# Reshaping a nanobody against a ThiamineS protein

The only tryptophan in this ThiamineS protein from Bacillota sits in a loop at the binding site. The site also takes in the N-terminal segment, a short strand and a charged helix. The binder is a nanobody of 121 residues. All structures and binding effects described here are computed, not measured.

Target sequence: MQKGAIVLDNGACVEVRAFSFIKEIFDRRGWPFPMEVPLEQECTAAELAEKLEIPPEKIEAVFVNGIIRKLNESVKPGDRVAFVPPGTPGPYRVILGIVGKKE

Starting nanobody: QVQLVESGGGLVQAGGSLRLSCAASGFTFRVWRMEWYRQAPGKEREGVAAITASGHGTRYADSVKGRFTISRDNAKNTVYLQMNSLKPEDTAVYYCNVDLSVNRRSSNNYWGQGTQVTVSA

Structure prediction before any mutation:
């Protein structure tokens, strides 16, 4: 059944990357890396994780535009979001392209 | 199992009002955008209104702006359509919709059975 003419979506999205164990979950679901997720207005990182069905115990850190954030903090349309599981060391984040090298 | 159940349709005179409800279950309602569609006999199904997960963003088809209001209650997993100043042209089956796709490369649409709205002259 097709949708009609009205679209709330103005093309706005967030770019989501998942690493390590979380990436394995995305890979099993056939989800791309990175993934463009429609987002028309801000939500919390926790709400985004719930939408993506990411188990909360698999998330140690969230990076929004390369900056570490808590799960209760905002993610806005246009943001780049990375979900990082427990035990990921800081130098590993540089290798993953989350911080450091973008300068 | 995803379920969407519309209610609140009926027969009403032009200029009247109706409030539609859509009860949702089987998914995490509060993080998903919701939409209302309608289909008149012999016509293509058309979008009527859409609301963001938080309820703070809304959008309407031009034909219903100023007359219809979409809202939601995330504690009750319910989306509403308040229809005021109804016209015979609003006569249609009204459907609640959610697309559970998390990316733009696919769609995963679910629809209710619909509720009939009939507006008499």
């Amino acid at each position: 059944m097709q949708k009609g003419a009205i679209v709330l979506d103005n093309g706005a999205c967030v770019e989501v990357r998942a690493f390590s164990f979380i990436k394995e979950i995305f890979d099993r679901r056939g989800w791309p890396f990175p993934m463009e997720v429609p987002l028309e207005q801000e939500c919390t990182a926790a709400e985004l994780a719930e939408k993506l069905e990411i188990p909360p115990e698999k998330i140690e850190a969230v990076f929004v535009n390369g900056i570490i954030r808590k799960l209760n903090e905002s993610v806005k349309p246009g943001d780049r979001v990375a979900f990082v599981p427990p035990g990921t060391p800081g130098p590993y984040r540089v290798i993953l392209g989350i911080v450091g090298k973008k300068e | 199992q995803v379920q969407l159940v519309e209610s609140g349709g009926g027969l009403v005179q032009a200029g009247g009002s109706l409030r539609l409800s859509c009860a949702a279950s089987g998914f995490t309602f509060r993080v998903w955008r919701m939409e209302w569609y309608r289909q008149a006999p012999g016509k293509e199904r058309e979008g009527v209104a859409a609301i963001t997960a938080s309820g703070h963003g809304t959008r309407y088809a031009d034909s219903v702006k100023g007359r219809f209001t979409i809202s939601r209650d995330n504690a009750k997993n319910t989306v509403y359509l308040q229809m005021n100043s109804l016209k015979p042209e609003d006569t249609a089956v009204y459907y609640c919709n959610v697309d559970l796709s998390v990316n733009r490369r696919s769609s995963n649409n679910y629809w209710g059975q619909g509720t009939q709205v009939t507006v008499s002259a």

Numbering is sequential along each chain, not by an antibody scheme. Swaps are always in the nanobody, and each mutant is compared with the parent sequence, the best design so far.

## 1. R30K and A50P

R30 in CDR1 forms a salt bridge with target E50, and A50 in CDR2 rests on target L8. The mutant scores about level with the parent sequence and is set aside. K30 keeps the bridge and P50 adds target I6, but several contacts with target K3 disappear, so gains and losses may cancel.

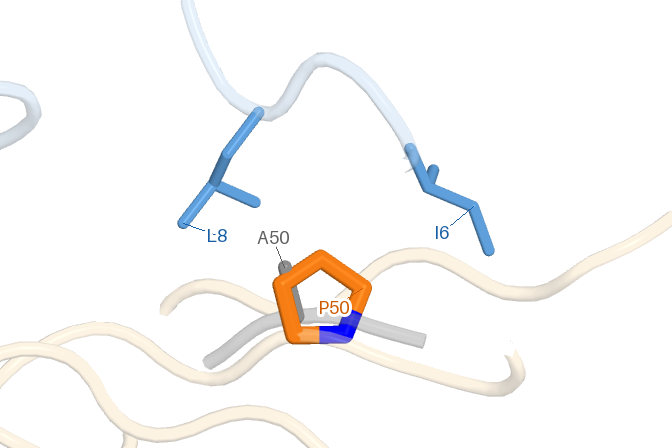
A50P beside target I6 and L8, with the old side chain gray, the new one orange and target residues blue. Dashes in these pictures mark polar contacts in a single prediction; some don't hold up in repeat predictions, and the text doesn't count them.

## 2. R104S

R104 in CDR3 pairs with target D9, hydrogen-bonds to the backbone of G11 and A12, and lies against G11 and P38. The mutant is predicted to bind worse and is dropped. It has no reliably modelled pose, plausibly because serine lacks the reach and charge to anchor this loop.

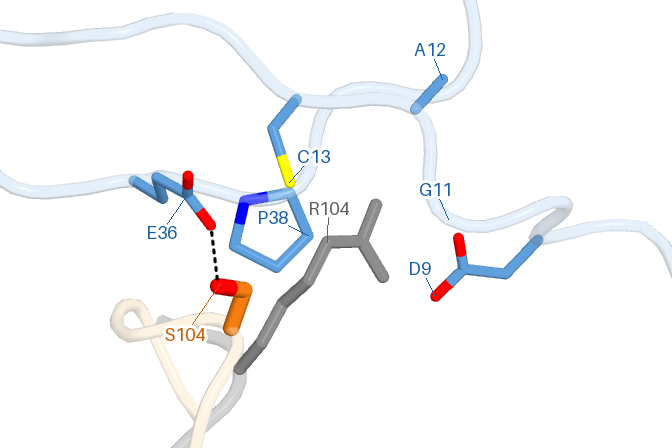
R104S with target D9, G11, A12, C13, E36 and P38.

## 3. E46D

Framework E46 only grazes target G4. Predicted affinity rises, and this mutant becomes the parent sequence. D46 hydrogen-bonds to the backbone of target A5 and I6 and sits against I6, while nanobody E44 and G47 also engage this segment. The shorter side chain probably places its carboxylate better for backbone NH groups, outweighing a lost salt bridge to target K3.

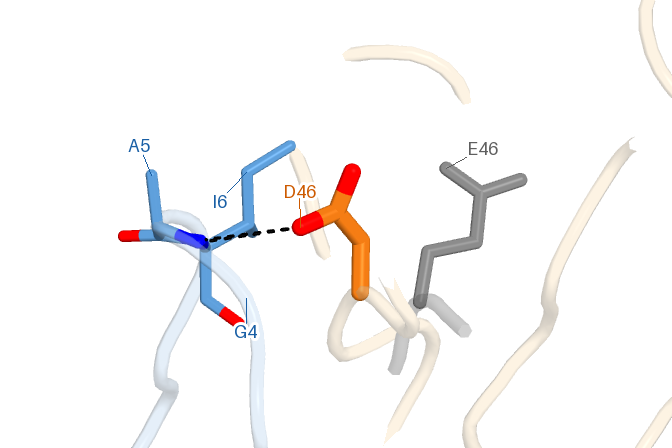
E46D with target G4, A5 and I6.

## 4. T52I and N103Y

T52 in CDR2 hydrogen-bonds to target Q41, and N103 in CDR3 touches target M35. The mutant is expected to be a weaker binder and is discarded. I52 contacts target E40 and Q41, and Y103 spreads over W31, P32 and M35. However, the Q41 hydrogen bond and nanobody D46's bonds to the target backbone vanish. Extra bulk may shift the fit, though neither swap is isolated.

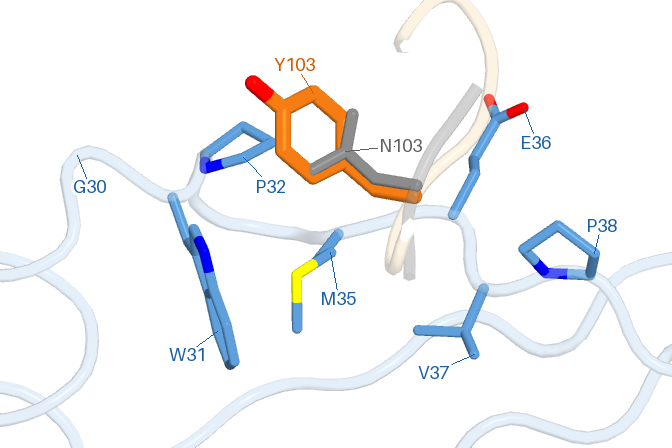
N103Y amid target G30, W31, P32, M35, E36, V37 and P38.

## 5. T28R and G47A

T28 in CDR1 leans on target E50, and framework G47 makes a backbone hydrogen bond with target I6. The pair is predicted to be advantageous, and both swaps are kept. R28 adds a salt bridge to E50, while A47 retains the backbone bond and sets its methyl group against target V7 and L8. Charge pairing, hydrophobic contact or both could account for the gain.

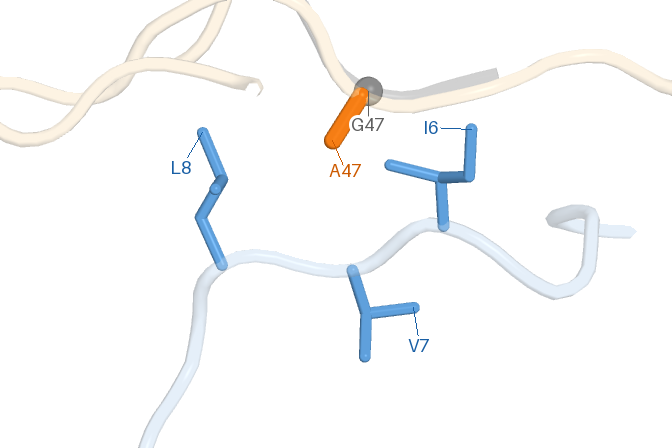
G47A next to target I6, V7 and L8.

## 6. V31M and A49G

V31 in CDR1 lies on target E50 and K51, and framework A49 brushes target L8. Predicted affinity falls sharply, so the parent sequence stays. M31 contacts target E47 and K51, G49 has no stable partner, and nanobody E44 and D46 lose bonds to target A5. Glycine may loosen the framework, or methionine may sit poorly on the helix.

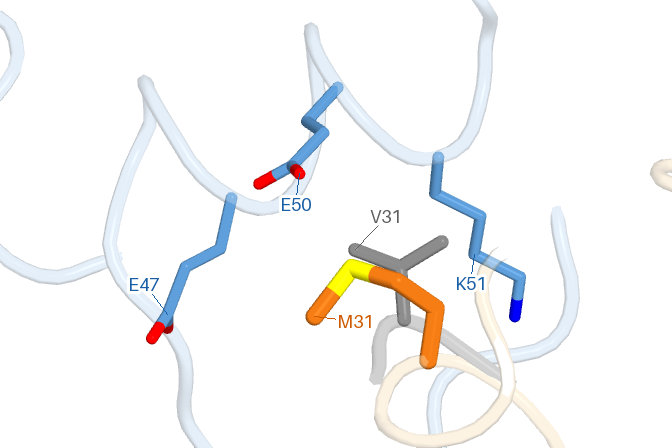
V31M facing target E47, E50 and K51.

## 7. T52S and S54N

In CDR2, T52 and S54 both hydrogen-bond to target Q41. The mutant scores above the parent sequence and replaces it. S52 still touches Q41, and N54 now bonds to the backbone of target E42. The Q41 hydrogen bonds thus seem dispensable, perhaps because the longer asparagine finds a substitute, though the swaps are only tested together.

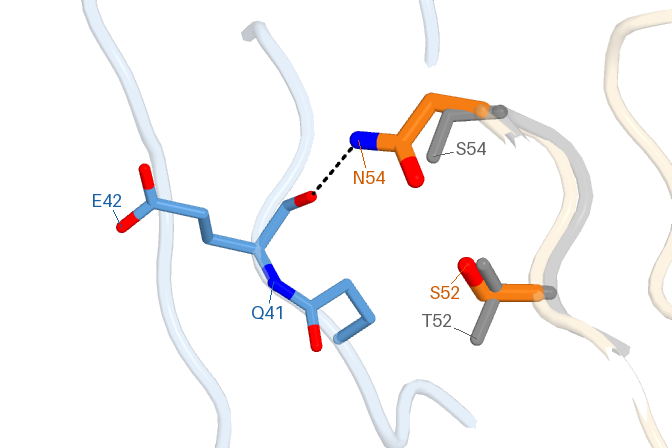
T52S and S54N with target Q41 and E42.

## 8. V48I and R105D

Framework V48 has marginal contact with target L8, and R105 in CDR3 rests on target P32. Predicted affinity is essentially unchanged, and neither swap is adopted. I48 remains peripheral and D105 makes no lasting contact. Nanobody R104 loses its bridge to target D9 but picks up C13 and the E36 backbone, which may compensate.

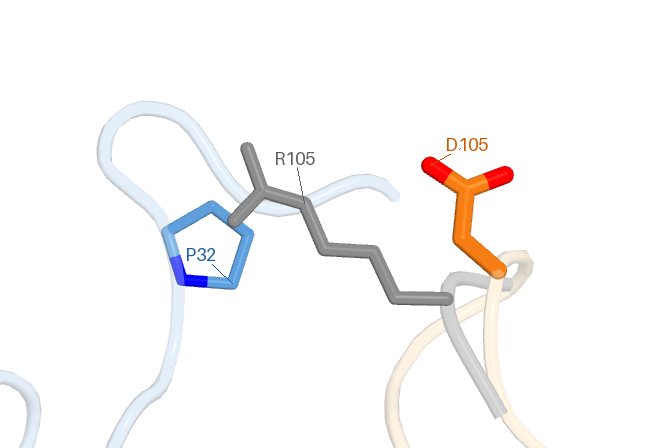
R105D near target P32.

## 9. D46M and R104N

D46 holds the backbone of target A5 and I6, while R104 engages target D9, G11, A12 and P38. The mutant scores below the parent sequence and is dropped. M46 still touches I6, but its side chain cannot replace the carboxylate's hydrogen bonds. N104 bonds only to target E36. Either loss of polar contacts could be responsible.

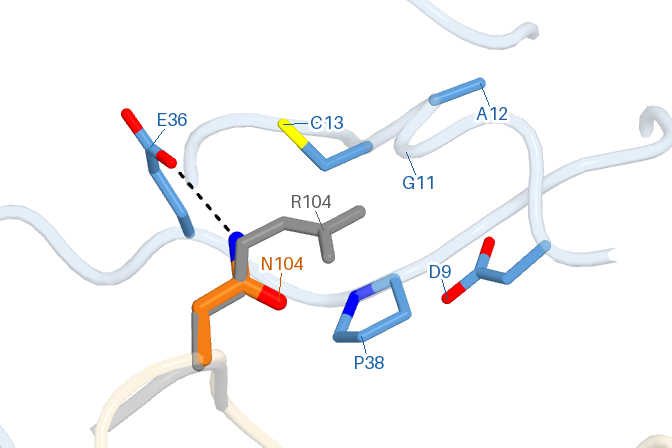
R104N with target D9, G11, A12, C13, E36 and P38.

## 10. V31Y and R104E

V31 contacts target E50 and K51, and R104 pairs with target D9. This mutant is expected to be a much weaker binder and is rejected. Y31 adds a hydrogen bond to E50, but nanobody R28 and R30 lose their bridges to it. E104 puts a negative charge close to target E36, making repulsion a likely contributor.

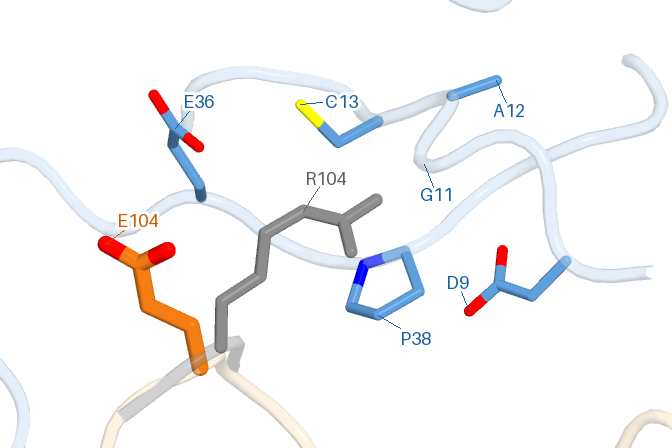
R104E with target D9, G11, A12, C13, E36 and P38.

## 11. N97I

N97, at the base of CDR3, only skims target K3. The swap is predicted to be damaging and is not kept. I97 has no consistent target contact, and nanobody Y37, E44 and R45 lose contacts along target K3 to A5. The effect looks indirect, as though a larger, nonpolar side chain unsettles the neighbouring framework.

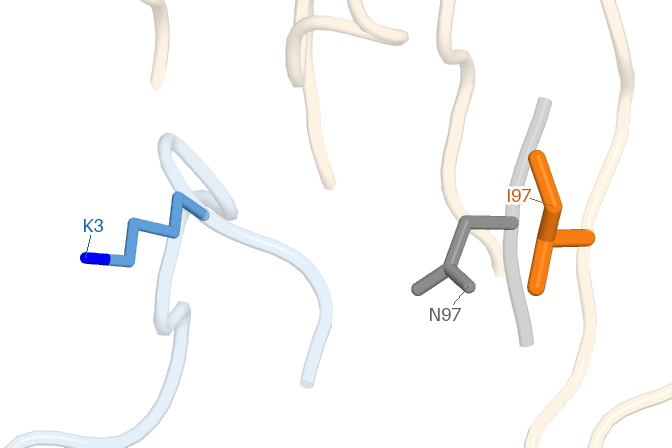
N97I near target K3.

## 12. V31Y

V31, which lies on target E50 and K51, is now swapped alone. The change is predicted to be tolerated without a gain, so valine stays. Y31 hydrogen-bonds to E50, while nanobody R28 trades its salt bridge for bonds to the helix backbone. This points to R104E as the main cause of the drop in mutant 10.

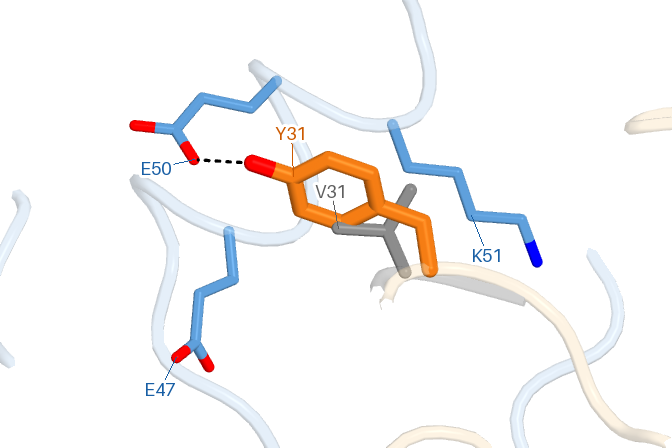
V31Y facing target E47, E50 and K51.

## 13. R28Y and V31I

R28 forms a salt bridge with target E50, and V31 touches E50 and K51. The mutant is predicted to bind far worse and is discarded. Y28 stays against E50 without the charge, and I31 also reaches target E47. Nanobody R30 and R104 lose their salt bridges too. Weaker charge pairing is a plausible cause, but the blame cannot be divided between the swaps.

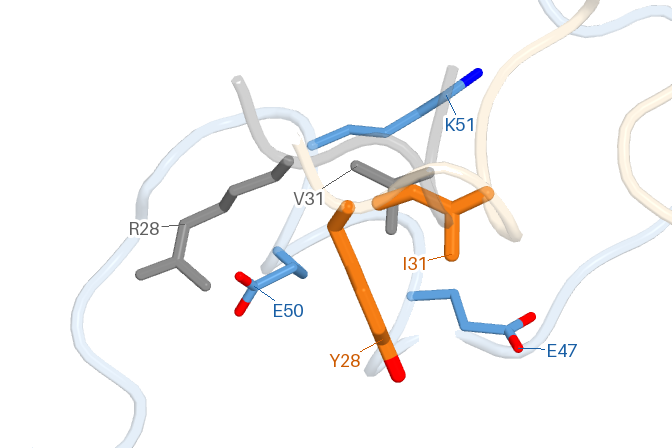
V31I and R28Y facing target E47, E50 and K51.

## 14. N97W

N97 makes only glancing contact with target K3. The mutant scores far below the parent sequence, which is retained. W97 finds no steady partner, nanobody E44 releases target G4 and A5, and nanobody R33 loses its bridge to target E40. Together with N97I, this suggests that nonpolar bulk here disturbs the surrounding interface.

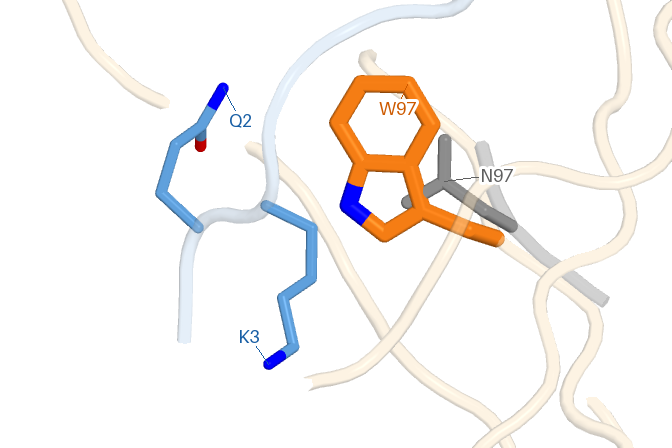
N97W near target Q2 and K3.

## 15. S52R

S52 sits against target Q41. Predicted affinity falls steeply, and serine stays. R52 contacts target E40 and hydrogen-bonds to Q41, but nanobody N54 loses its bond to the E42 backbone. Crowding of CDR2 is possible, though the contacts alone do not explain so large a drop.

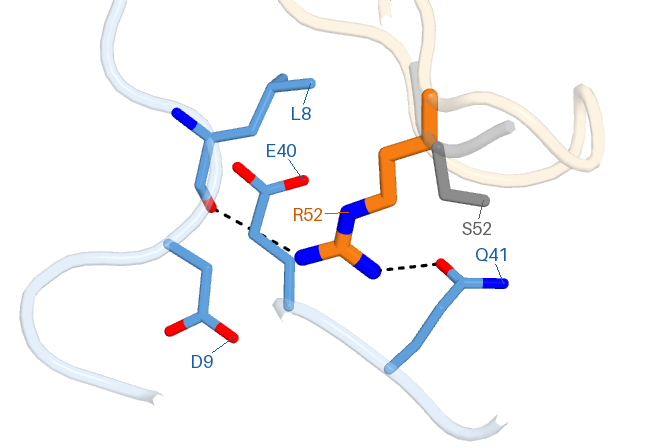
S52R with target L8, D9, E40 and Q41.

## 16. V102P

V102 in CDR3 nestles against target W31, M35 and L52. The mutant is predicted to bind about equally well and is not adopted. P102 keeps only W31, while nanobody R104 gains a backbone bond with target E36. Proline's rigidity may help shape the loop, offsetting the lost hydrophobic contact.

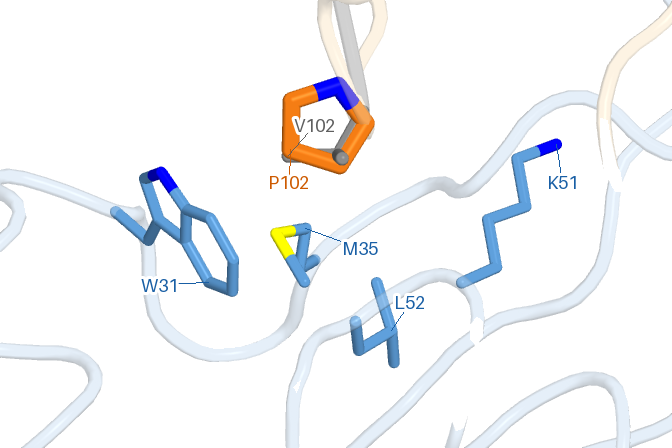
V102P with target W31, M35, K51 and L52.

## What the predictions favor

The best design is mutant 7, carrying T28R, E46D, G47A, T52S and S54N. It is predicted to bind far better than the starting nanobody, with a confidently modelled interface.

Final nanobody: QVQLVESGGGLVQAGGSLRLSCAASGFRFRVWRMEWYRQAPGKERDAVAAISANGHGTRYADSVKGRFTISRDNAKNTVYLQMNSLKPEDTAVYYCNVDLSVNRRSSNNYWGQGTQVTVSA

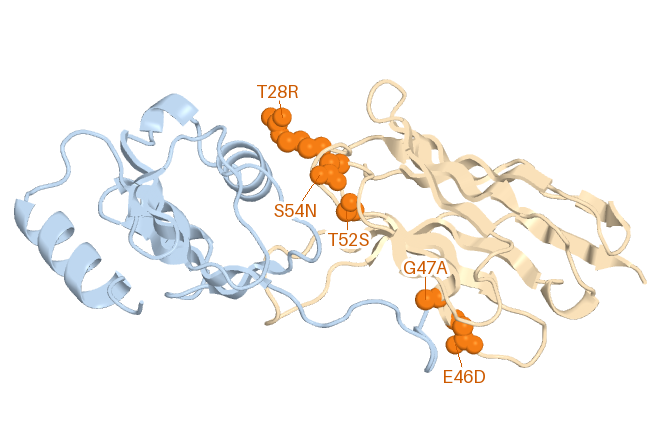
The final complex, with the target pale blue, the nanobody pale orange and side chains that differ from the start as orange spheres.

The predictions favor a framework that grips the target's N-terminal segment. Nanobody position 46 suits a short aspartate that bonds to the A5 and I6 backbone, the only swap to improve predicted affinity alone. Alanine at 47 fits against target V7 and L8.

Acidic target residues favor arginine: nanobody R104 at D9, and R28 and R30 at E50. In CDR2, the preferred pair is a small S52 with N54 reaching the target's E42 backbone. Compact V102 covers the hydrophobic patch at target W31, although proline is tolerated.

The changes to avoid are a short or acidic residue at nanobody position 104, nonpolar bulk at 97 and a large side chain at 52. New local contacts offer little predicted benefit when established ones elsewhere are lost.